# Designing a Minibinder Against the Toxin RelE3

## The starting design

The starting design is a 68-residue, three-helix minibinder directed at the toxin RelE3 from an unclassified Methanothrix.

Target sequence: MVFTLELSRTAQKALNKLPANAVKRIWAHLEEIKNDPYRPRPLADIVPVEGSDITYRLRIGRLRVEYEVHENNDSIKISKIFRKKRSSDYR

Starting binder sequence: MSEEDKEDNKILTEKGKKKMKELLKAAKKGDKEAEEIYKKALKLGGVMPYFLSLEYEERKKKREEKKQ

Structure prediction before any mutation:
């Protein structure tokens, strides 16, 4: 049985700013997470988020998706979606 | 964005519009999950109605399985 997805208001705002291809990539990975939100995947890294027992970060290239696993409700809440910014030093 | 990406976006947007009609019908019949998803899809626009309709169909299938 798969988890259901819920989108936070913050995540909704982030999705509205992304190109359709980025949304398609994110959604493909979210479908995999719904089957097993804890299992690492070859093309996308999953790490726990400090300060929360139920929050994880999915890393897709420069995209980051933070999600909460609510086992009591069989739901995954997408809390934040953002692109990692880099301060780059071209030295 | 490639021409292929633009065409995919257009196709998914049109599929989403059709799905929005189905979601609204279900919401009017009292389906609370359809109502929730319809409201989110309306807010998001673009390709999101299509993807959120997939989520609705999964929730509906899950409900039908529990009835049996």
């Amino acid at each position: 049985m798969v988890f259901t997805l819920e989108l936070s208001r913050t995540a909704q705002k982030a999705l509205n700013k992304l190109p359709a291809n980025a949304v398609k990539r994110i959604w493909a990975h979210l479908e995999e997470i719904k089957n097993d939100p804890y299992r690492p995947r070859p093309l996308a890294d999953i790490v726990p988020v400090e300060g929360s027992d139920i929050t994880y970060r999915l890393r897709i290239g420069r995209l980051r998706v933070e999600y909460e696993v609510h086992e009591n409700n069989d739901s995954i809440k997408i809390s934040k979606i953002f692109r990692k910014k880099r301060s780059s030093d071209y030295r | 964005m490639s021409e292929e990406d633009k065409e995919d976006n257009k196709i998914l947007t049109e599929k989403g519009k059709k799905k929005m009609k189905e979601l609204l019908k279900a919401a009017k019949k009292g389906d609370k999950e359809a109502e929730e998803i319809y409201k989110k899809a309306l807010k998001l626009g673009g390709v999101m109605p299509y993807f959120l309709s997939l989520e609705y169909e999964e929730r509906k299938k899950k409900r039908e399985e529990k009835k049996q």

All structures and binding effects described here are computed, not measured in a laboratory.

The binder's first helix rests against target Ala20, Asn21 and Lys24. Its third helix lays hydrophobic side chains on target Val23 and Trp27, then makes hydrogen bonds to the target backbone at Leu5 and Val2. Each step changes the binder and is compared with the baseline, the best design so far.

## Step 1: Phe51Lys

Phe51Lys, in the third helix, is predicted to diminish binding. The phenylalanine lies against target Lys24 and Trp27, whereas the variant has no reliable pose. Lysine probably fits poorly because it removes a flat, nonpolar surface and brings positive charge near target Lys24.

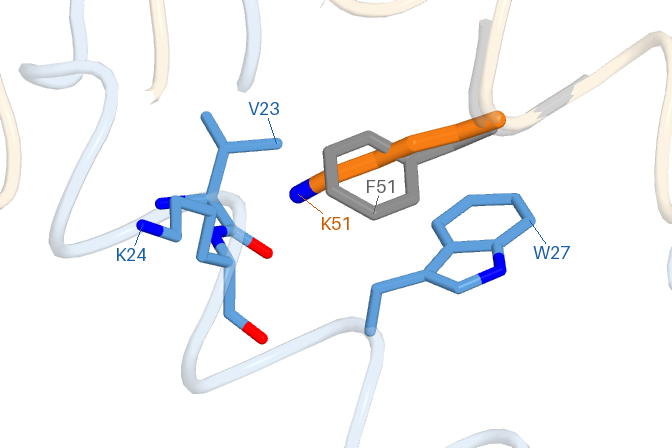
Phe51Lys laid onto the earlier design's pose near target Val23, Lys24 and Trp27, with the old side chain gray, the new one orange and target residues blue. In every panel, a dashed line is a polar contact in that particular model; the text counts only contacts that most of the models share.

## Step 2: Leu52Val

With Leu52Val, also in the third helix, predicted affinity falls. Leucine touches target Trp27, and the shorter valine may not reach it, although the variant's placement is too uncertain to tell.

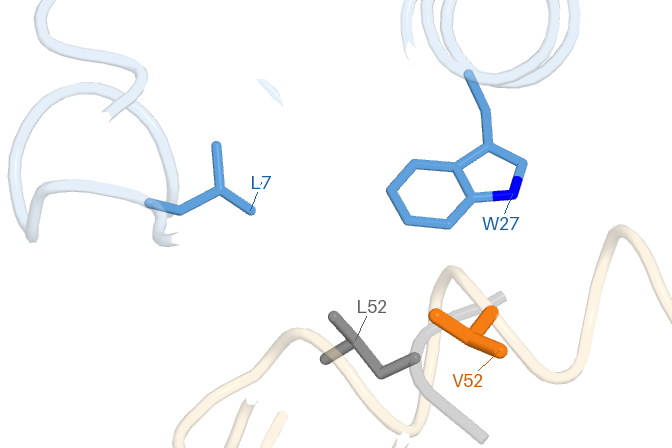
Leu52Val beside target Leu7 and Trp27.

## Step 3: Leu44Glu and Glu58Ser

Leu44Glu and Glu58Ser together come out behind in the prediction. Leu44, in the loop before the third helix, rests on target Gln12, while Glu58, within that helix, only grazes target Val2 and Lys34. No dependable pose remains, and this step cannot separate the two changes.

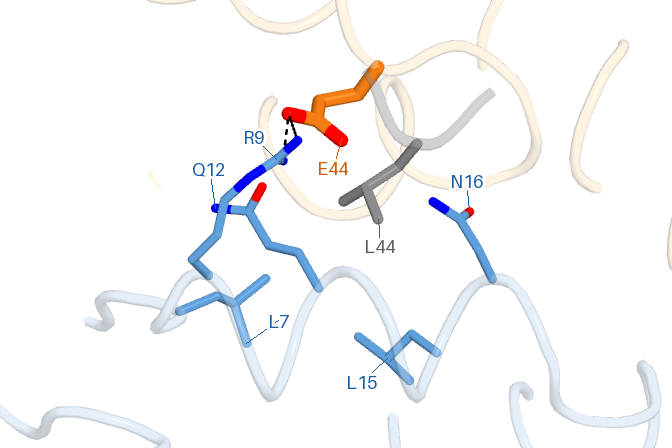
Leu44Glu near target Leu7, Arg9, Gln12, Leu15 and Asn16.

## Step 4: Glu65Phe

Computed binding goes down with Glu65Phe, near the end of the third helix. The pose becomes uncertain even though the glutamate has no stable contact with the target, so the contacts offer no explanation.

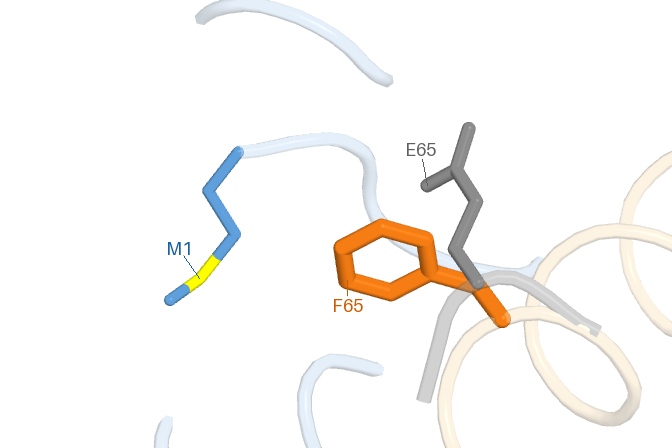
Glu65Phe near target Met1.

## Step 5: Phe51Tyr and Glu65Trp

The modelled interface deteriorates under Phe51Tyr and Glu65Trp, and the binder cannot be placed reliably. Tyrosine adds a polar hydroxyl to the ring that meets target Lys24 and Trp27, but the bulky tryptophan at the previously unengaged position 65 could equally be responsible.

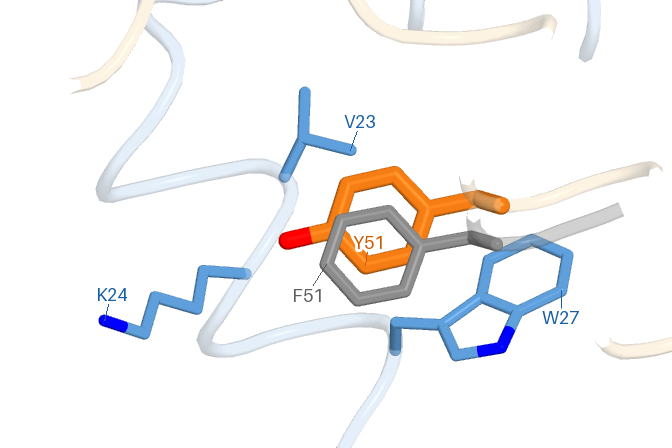
Phe51Tyr with target Val23, Lys24 and Trp27.

## Step 6: Met1Asn and Phe51Val

Met1Asn with Phe51Val is predicted to diminish binding, leaving no trustworthy pose. The binder's terminal methionine only brushes target Ala20, so losing the ring against target Lys24 and Trp27 is the likelier cause, though the pair does not establish it.

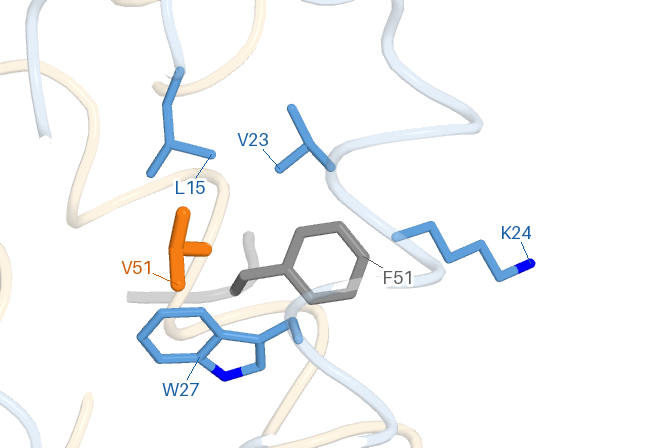
Phe51Val near target Leu15, Val23, Lys24 and Trp27.

## Step 7: Asn9Phe and Leu52Gly

Predicted affinity falls with Asn9Phe and Leu52Gly, and no clear arrangement emerges. The former enlarges a first-helix residue touching target Ala20. The latter removes the side chain that meets target Trp27, and glycine also tends to destabilize helices. Either could matter.

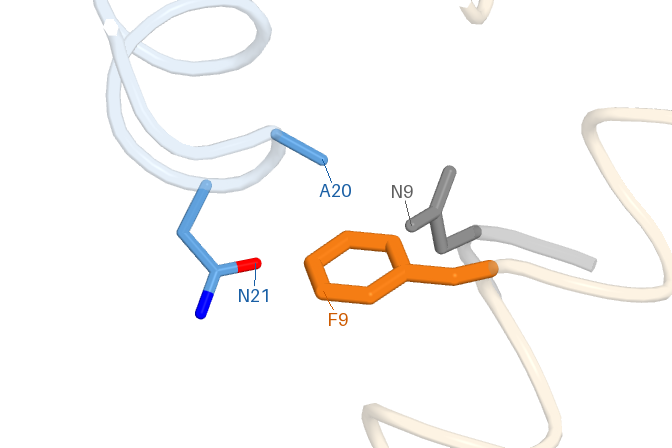
Asn9Phe laid onto the earlier design's pose, beside target Ala20 and Asn21.

## Step 8: Asp5Ser and Phe51Trp

The combination of Asp5Ser and Phe51Trp comes out behind in the prediction, without a credible pose. The shorter serine may miss the hydrogen bond that first-helix Asp5 makes to target Asn21, or tryptophan may be too large for the space beside target Lys24 and Trp27.

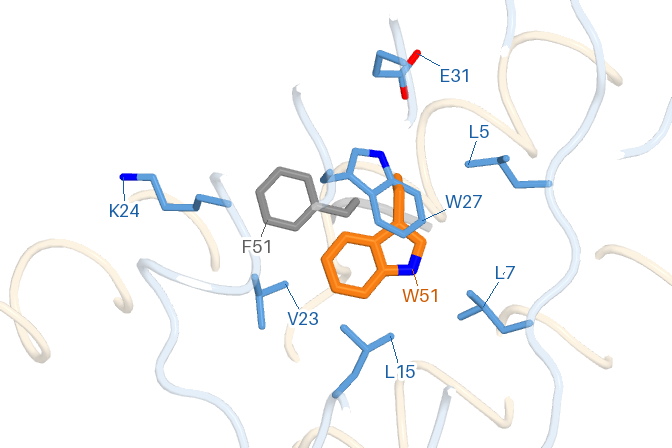
Phe51Trp laid onto the earlier design's pose, among target Leu5, Leu7, Leu15, Val23, Lys24, Trp27 and Glu31.

## Step 9: Glu55Gln and Glu58Asp

Computed binding goes down with Glu55Gln and Glu58Asp in the third helix. Glu55 lies against target Thr4 and Leu5, bonds to the Leu5 backbone and forms a salt bridge with target Lys34. Neutral glutamine cannot keep that bridge, but the pose is unresolved and the shortening at position 58 may contribute.

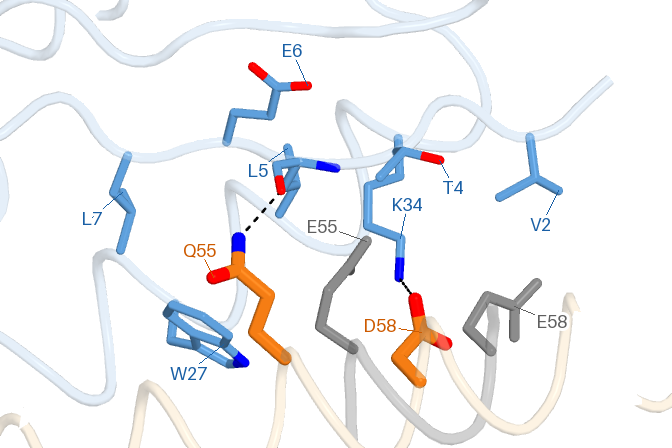
Glu55Gln and Glu58Asp with target Val2, Thr4, Leu5, Glu6, Leu7, Trp27 and Lys34.

## Step 10: Phe51Tyr and Lys62Glu

Pairing Phe51Tyr with Lys62Glu makes the modelled interface deteriorate, and placement is again unreliable. Third-helix Lys62 donates a hydrogen bond to the backbone of target Val2, which glutamate cannot do. Tyrosine's own effect beside target Lys24 and Trp27 remains unisolated.

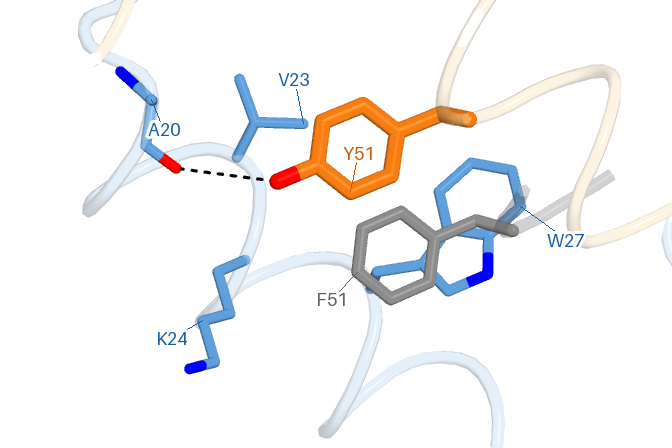
Phe51Tyr near target Ala20, Val23, Lys24 and Trp27.

## Step 11: Glu55Leu

Glu55Leu is predicted to diminish binding and yields no settled pose. Leucine avoids the like charge of nearby target Glu31, but can form neither the hydrogen bond to target Leu5 nor the salt bridge to target Lys34. Those polar contacts apparently outweigh the repulsion.

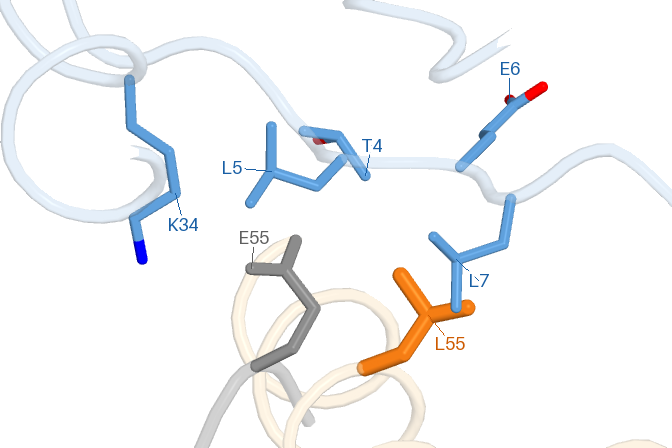
Glu55Leu with target Thr4, Leu5, Glu6, Leu7 and Lys34.

## Step 12: Leu44His

Predicted affinity falls with Leu44His, and the binder's position becomes uncertain. Histidine, like the glutamate tried earlier, is more polar than leucine, suggesting that this loop position favors a nonpolar side chain against target Gln12.

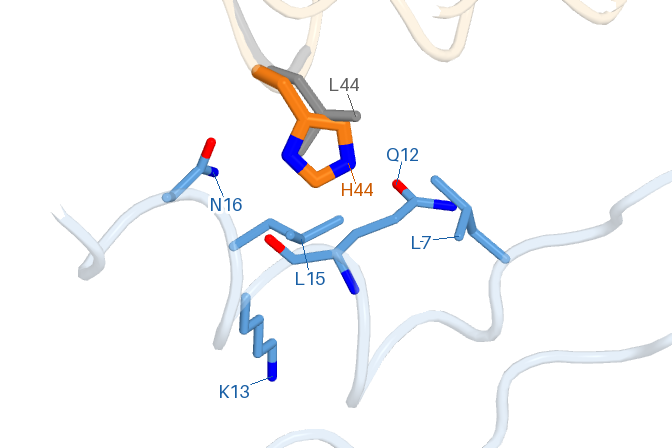
Leu44His laid onto the earlier design's pose, near target Leu7, Gln12, Lys13, Leu15 and Asn16.

## Step 13: Phe51Val

Phe51Val alone comes out behind in the prediction, with no dependable pose, so step 6 needs no contribution from Met1Asn to explain it. Hydrophobicity by itself seems insufficient, since valine probably cannot span target Lys24 and Trp27 as phenylalanine does.

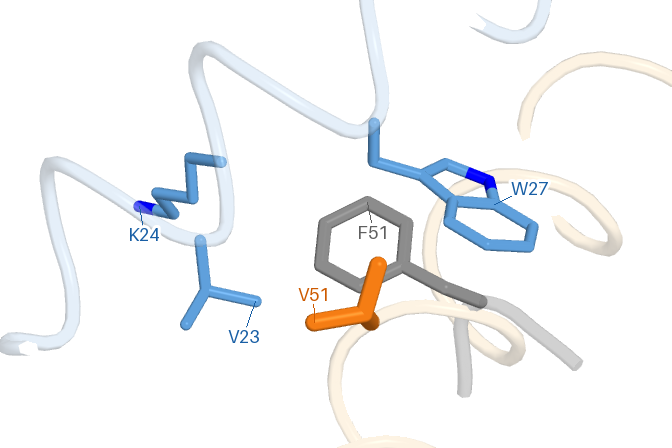
Phe51Val beside target Val23, Lys24 and Trp27.

## Step 14: Glu58Ser

Computed binding goes up sharply with Glu58Ser alone. Where glutamate only skims target Val2 and Lys34, serine makes a hydrogen bond to Lys34. A short polar group may suit this spot better than a long, flexible acid.

The binder also resettles. Its Asp5 gains hydrogen bonds to the backbone of target Ala20 and Asn21, and its Leu44 backbone bonds to target Asn16. Binder Asn9 and Val47 loosen from target Ala20, and binder Met48 from target Trp27. This variant becomes the baseline, and its gain points to Leu44Glu as the liability in step 3.

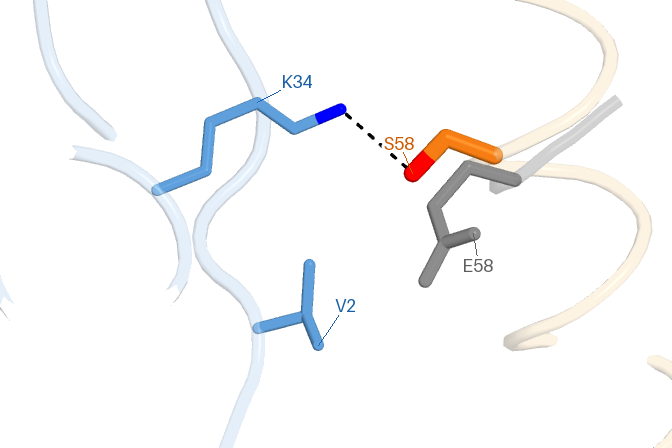
Glu58Ser with target Val2 and Lys34.

## Step 15: Asp8Leu and Lys62Arg

Predicted affinity falls steeply with Asp8Leu and Lys62Arg, and the complex loses its well-defined pose. Leucine removes the salt bridge between the first helix and target Lys24. Arginine keeps the positive charge, but its broader tip may disturb the hydrogen bond to the target Val2 backbone. The Glu58Ser baseline stays.

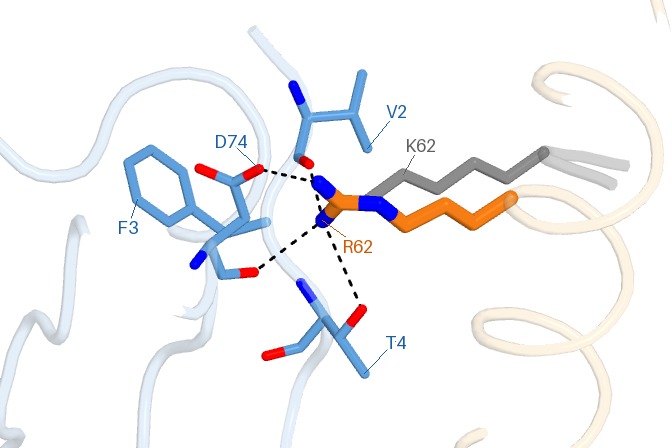
Lys62Arg near target Val2, Phe3, Thr4 and Asp74.

## Step 16: Asp8Leu and Leu52Trp

Asp8Leu with Leu52Trp is predicted to boost binding. Leu8 exchanges the salt bridge to target Lys24 for packing against target Ala20 and Asn21. In the baseline, Leu52 only grazes target Leu7 and Trp27, whereas Trp52 lies against both and makes a hydrogen bond to target Gln12. A large ring with a hydrogen-bond donor plausibly suits this partly polar site, consistent with the poorer results for smaller residues.

Binder Met48 regains target Trp27 and binder Lys43 no longer sits near the like-charged target Arg9, although the backbone bond to target Asn16 is lost. Both changes enter the baseline, and neither can be credited alone. Step 15 may therefore reflect Lys62Arg, or a cost of Asp8Leu that Trp52 offsets here.

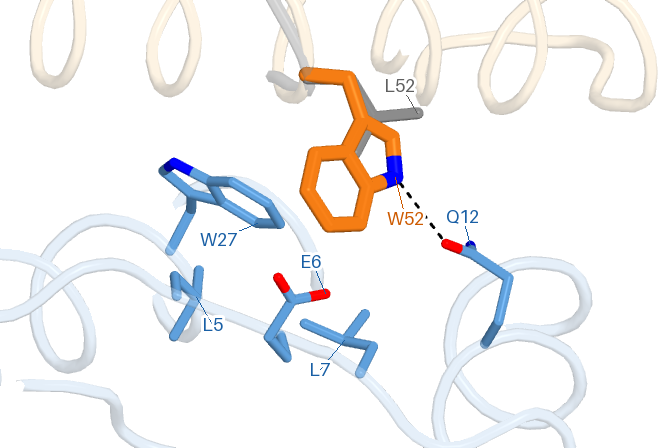
Leu52Trp among target Leu5, Glu6, Leu7, Gln12 and Trp27.

## Step 17: Asn9Arg

The modelled interface deteriorates with Asn9Arg. Asparagine scarcely reaches target Ala20, while arginine bonds to the backbone of target Asn16 and Leu18. Binder Leu44 also gains contact with target Lys13, and the backbone of binder Gly45 and Val47 bonds to target Asn16.

However, binder Asp5 loses its bond to the target Asn21 backbone, and binder Val47 and Met48 lose their packing on target Val23 and Trp27. The new polar contacts seem not to repay these losses, and the change is dropped.

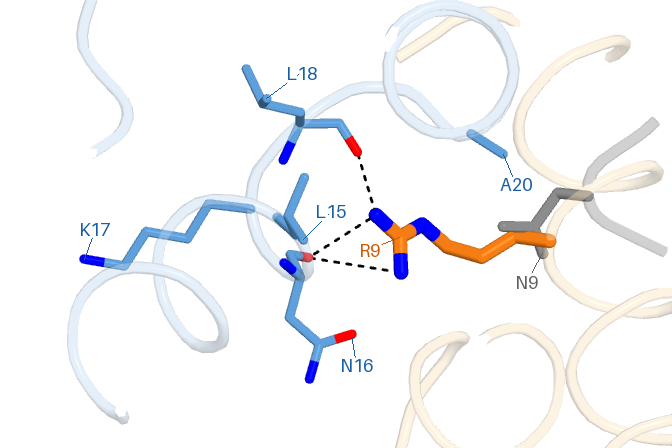
Asn9Arg with target Leu15, Asn16, Lys17, Leu18 and Ala20.

## Step 18: Glu36His and Ser58Ala

Computed binding goes down with Glu36His and Ser58Ala. Histidine in the second helix removes a like-charge approach to target Glu6 but makes no lasting contact. Alanine lacks serine's hydroxyl and loses the hydrogen bond to target Lys34, which is the likelier cause, though not isolated. Neither change is kept.

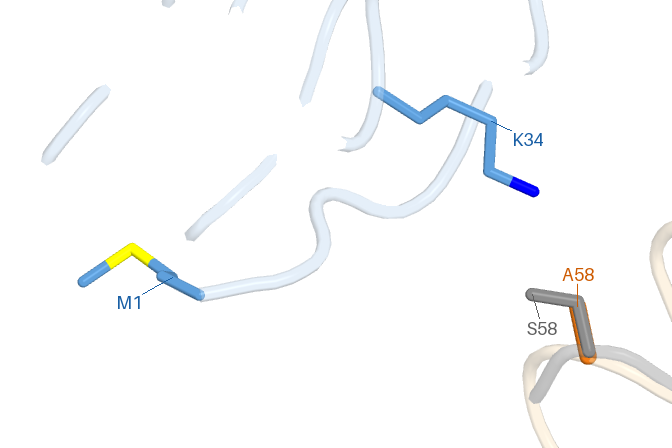
Ser58Ala near target Met1 and Lys34.

## What RelE3 asks of a binder

The best design is that of step 16, carrying Asp8Leu, Leu52Trp and Glu58Ser. It has a confidently modelled interface and comes out far ahead of the start in the prediction.

Final binder sequence: MSEEDKELNKILTEKGKKKMKELLKAAKKGDKEAEEIYKKALKLGGVMPYFWSLEYESRKKKREEKKQ

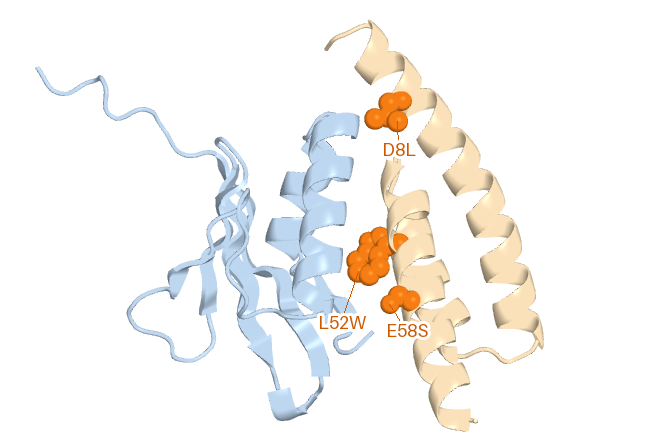
The final complex, with the target pale blue, the binder pale orange and side chains that differ from the start as orange spheres.

The predictions favor a hydrophobic center on the binder's third helix. Phe51 covers target Val23, Lys24 and Trp27, supported by binder Val47 and Met48, while a large aromatic at position 52 reaches target Leu7, Trp27 and Gln12. Beside this center, binder Leu44 rests on target Gln12, and binder Asp5 and Leu8 hold the region of target Ala20 and Asn21.

Further along the third helix, they favor polar side chains: glutamate at 55 and serine at 58 for target Lys34, with Glu55, Arg59 and Lys62 bonding to the target backbone at Leu5 and Val2. Binder Lys40 and Arg59 also form salt bridges with target Glu6, though neither position is varied.

The predictions disfavor lysine or valine at binder position 51, smaller residues at 52, polar replacements at 44, loss of the acid at 55 and phenylalanine at 65. They also weigh against arginine at 9, where added hydrogen bonds come with lost packing on target Val23 and Trp27.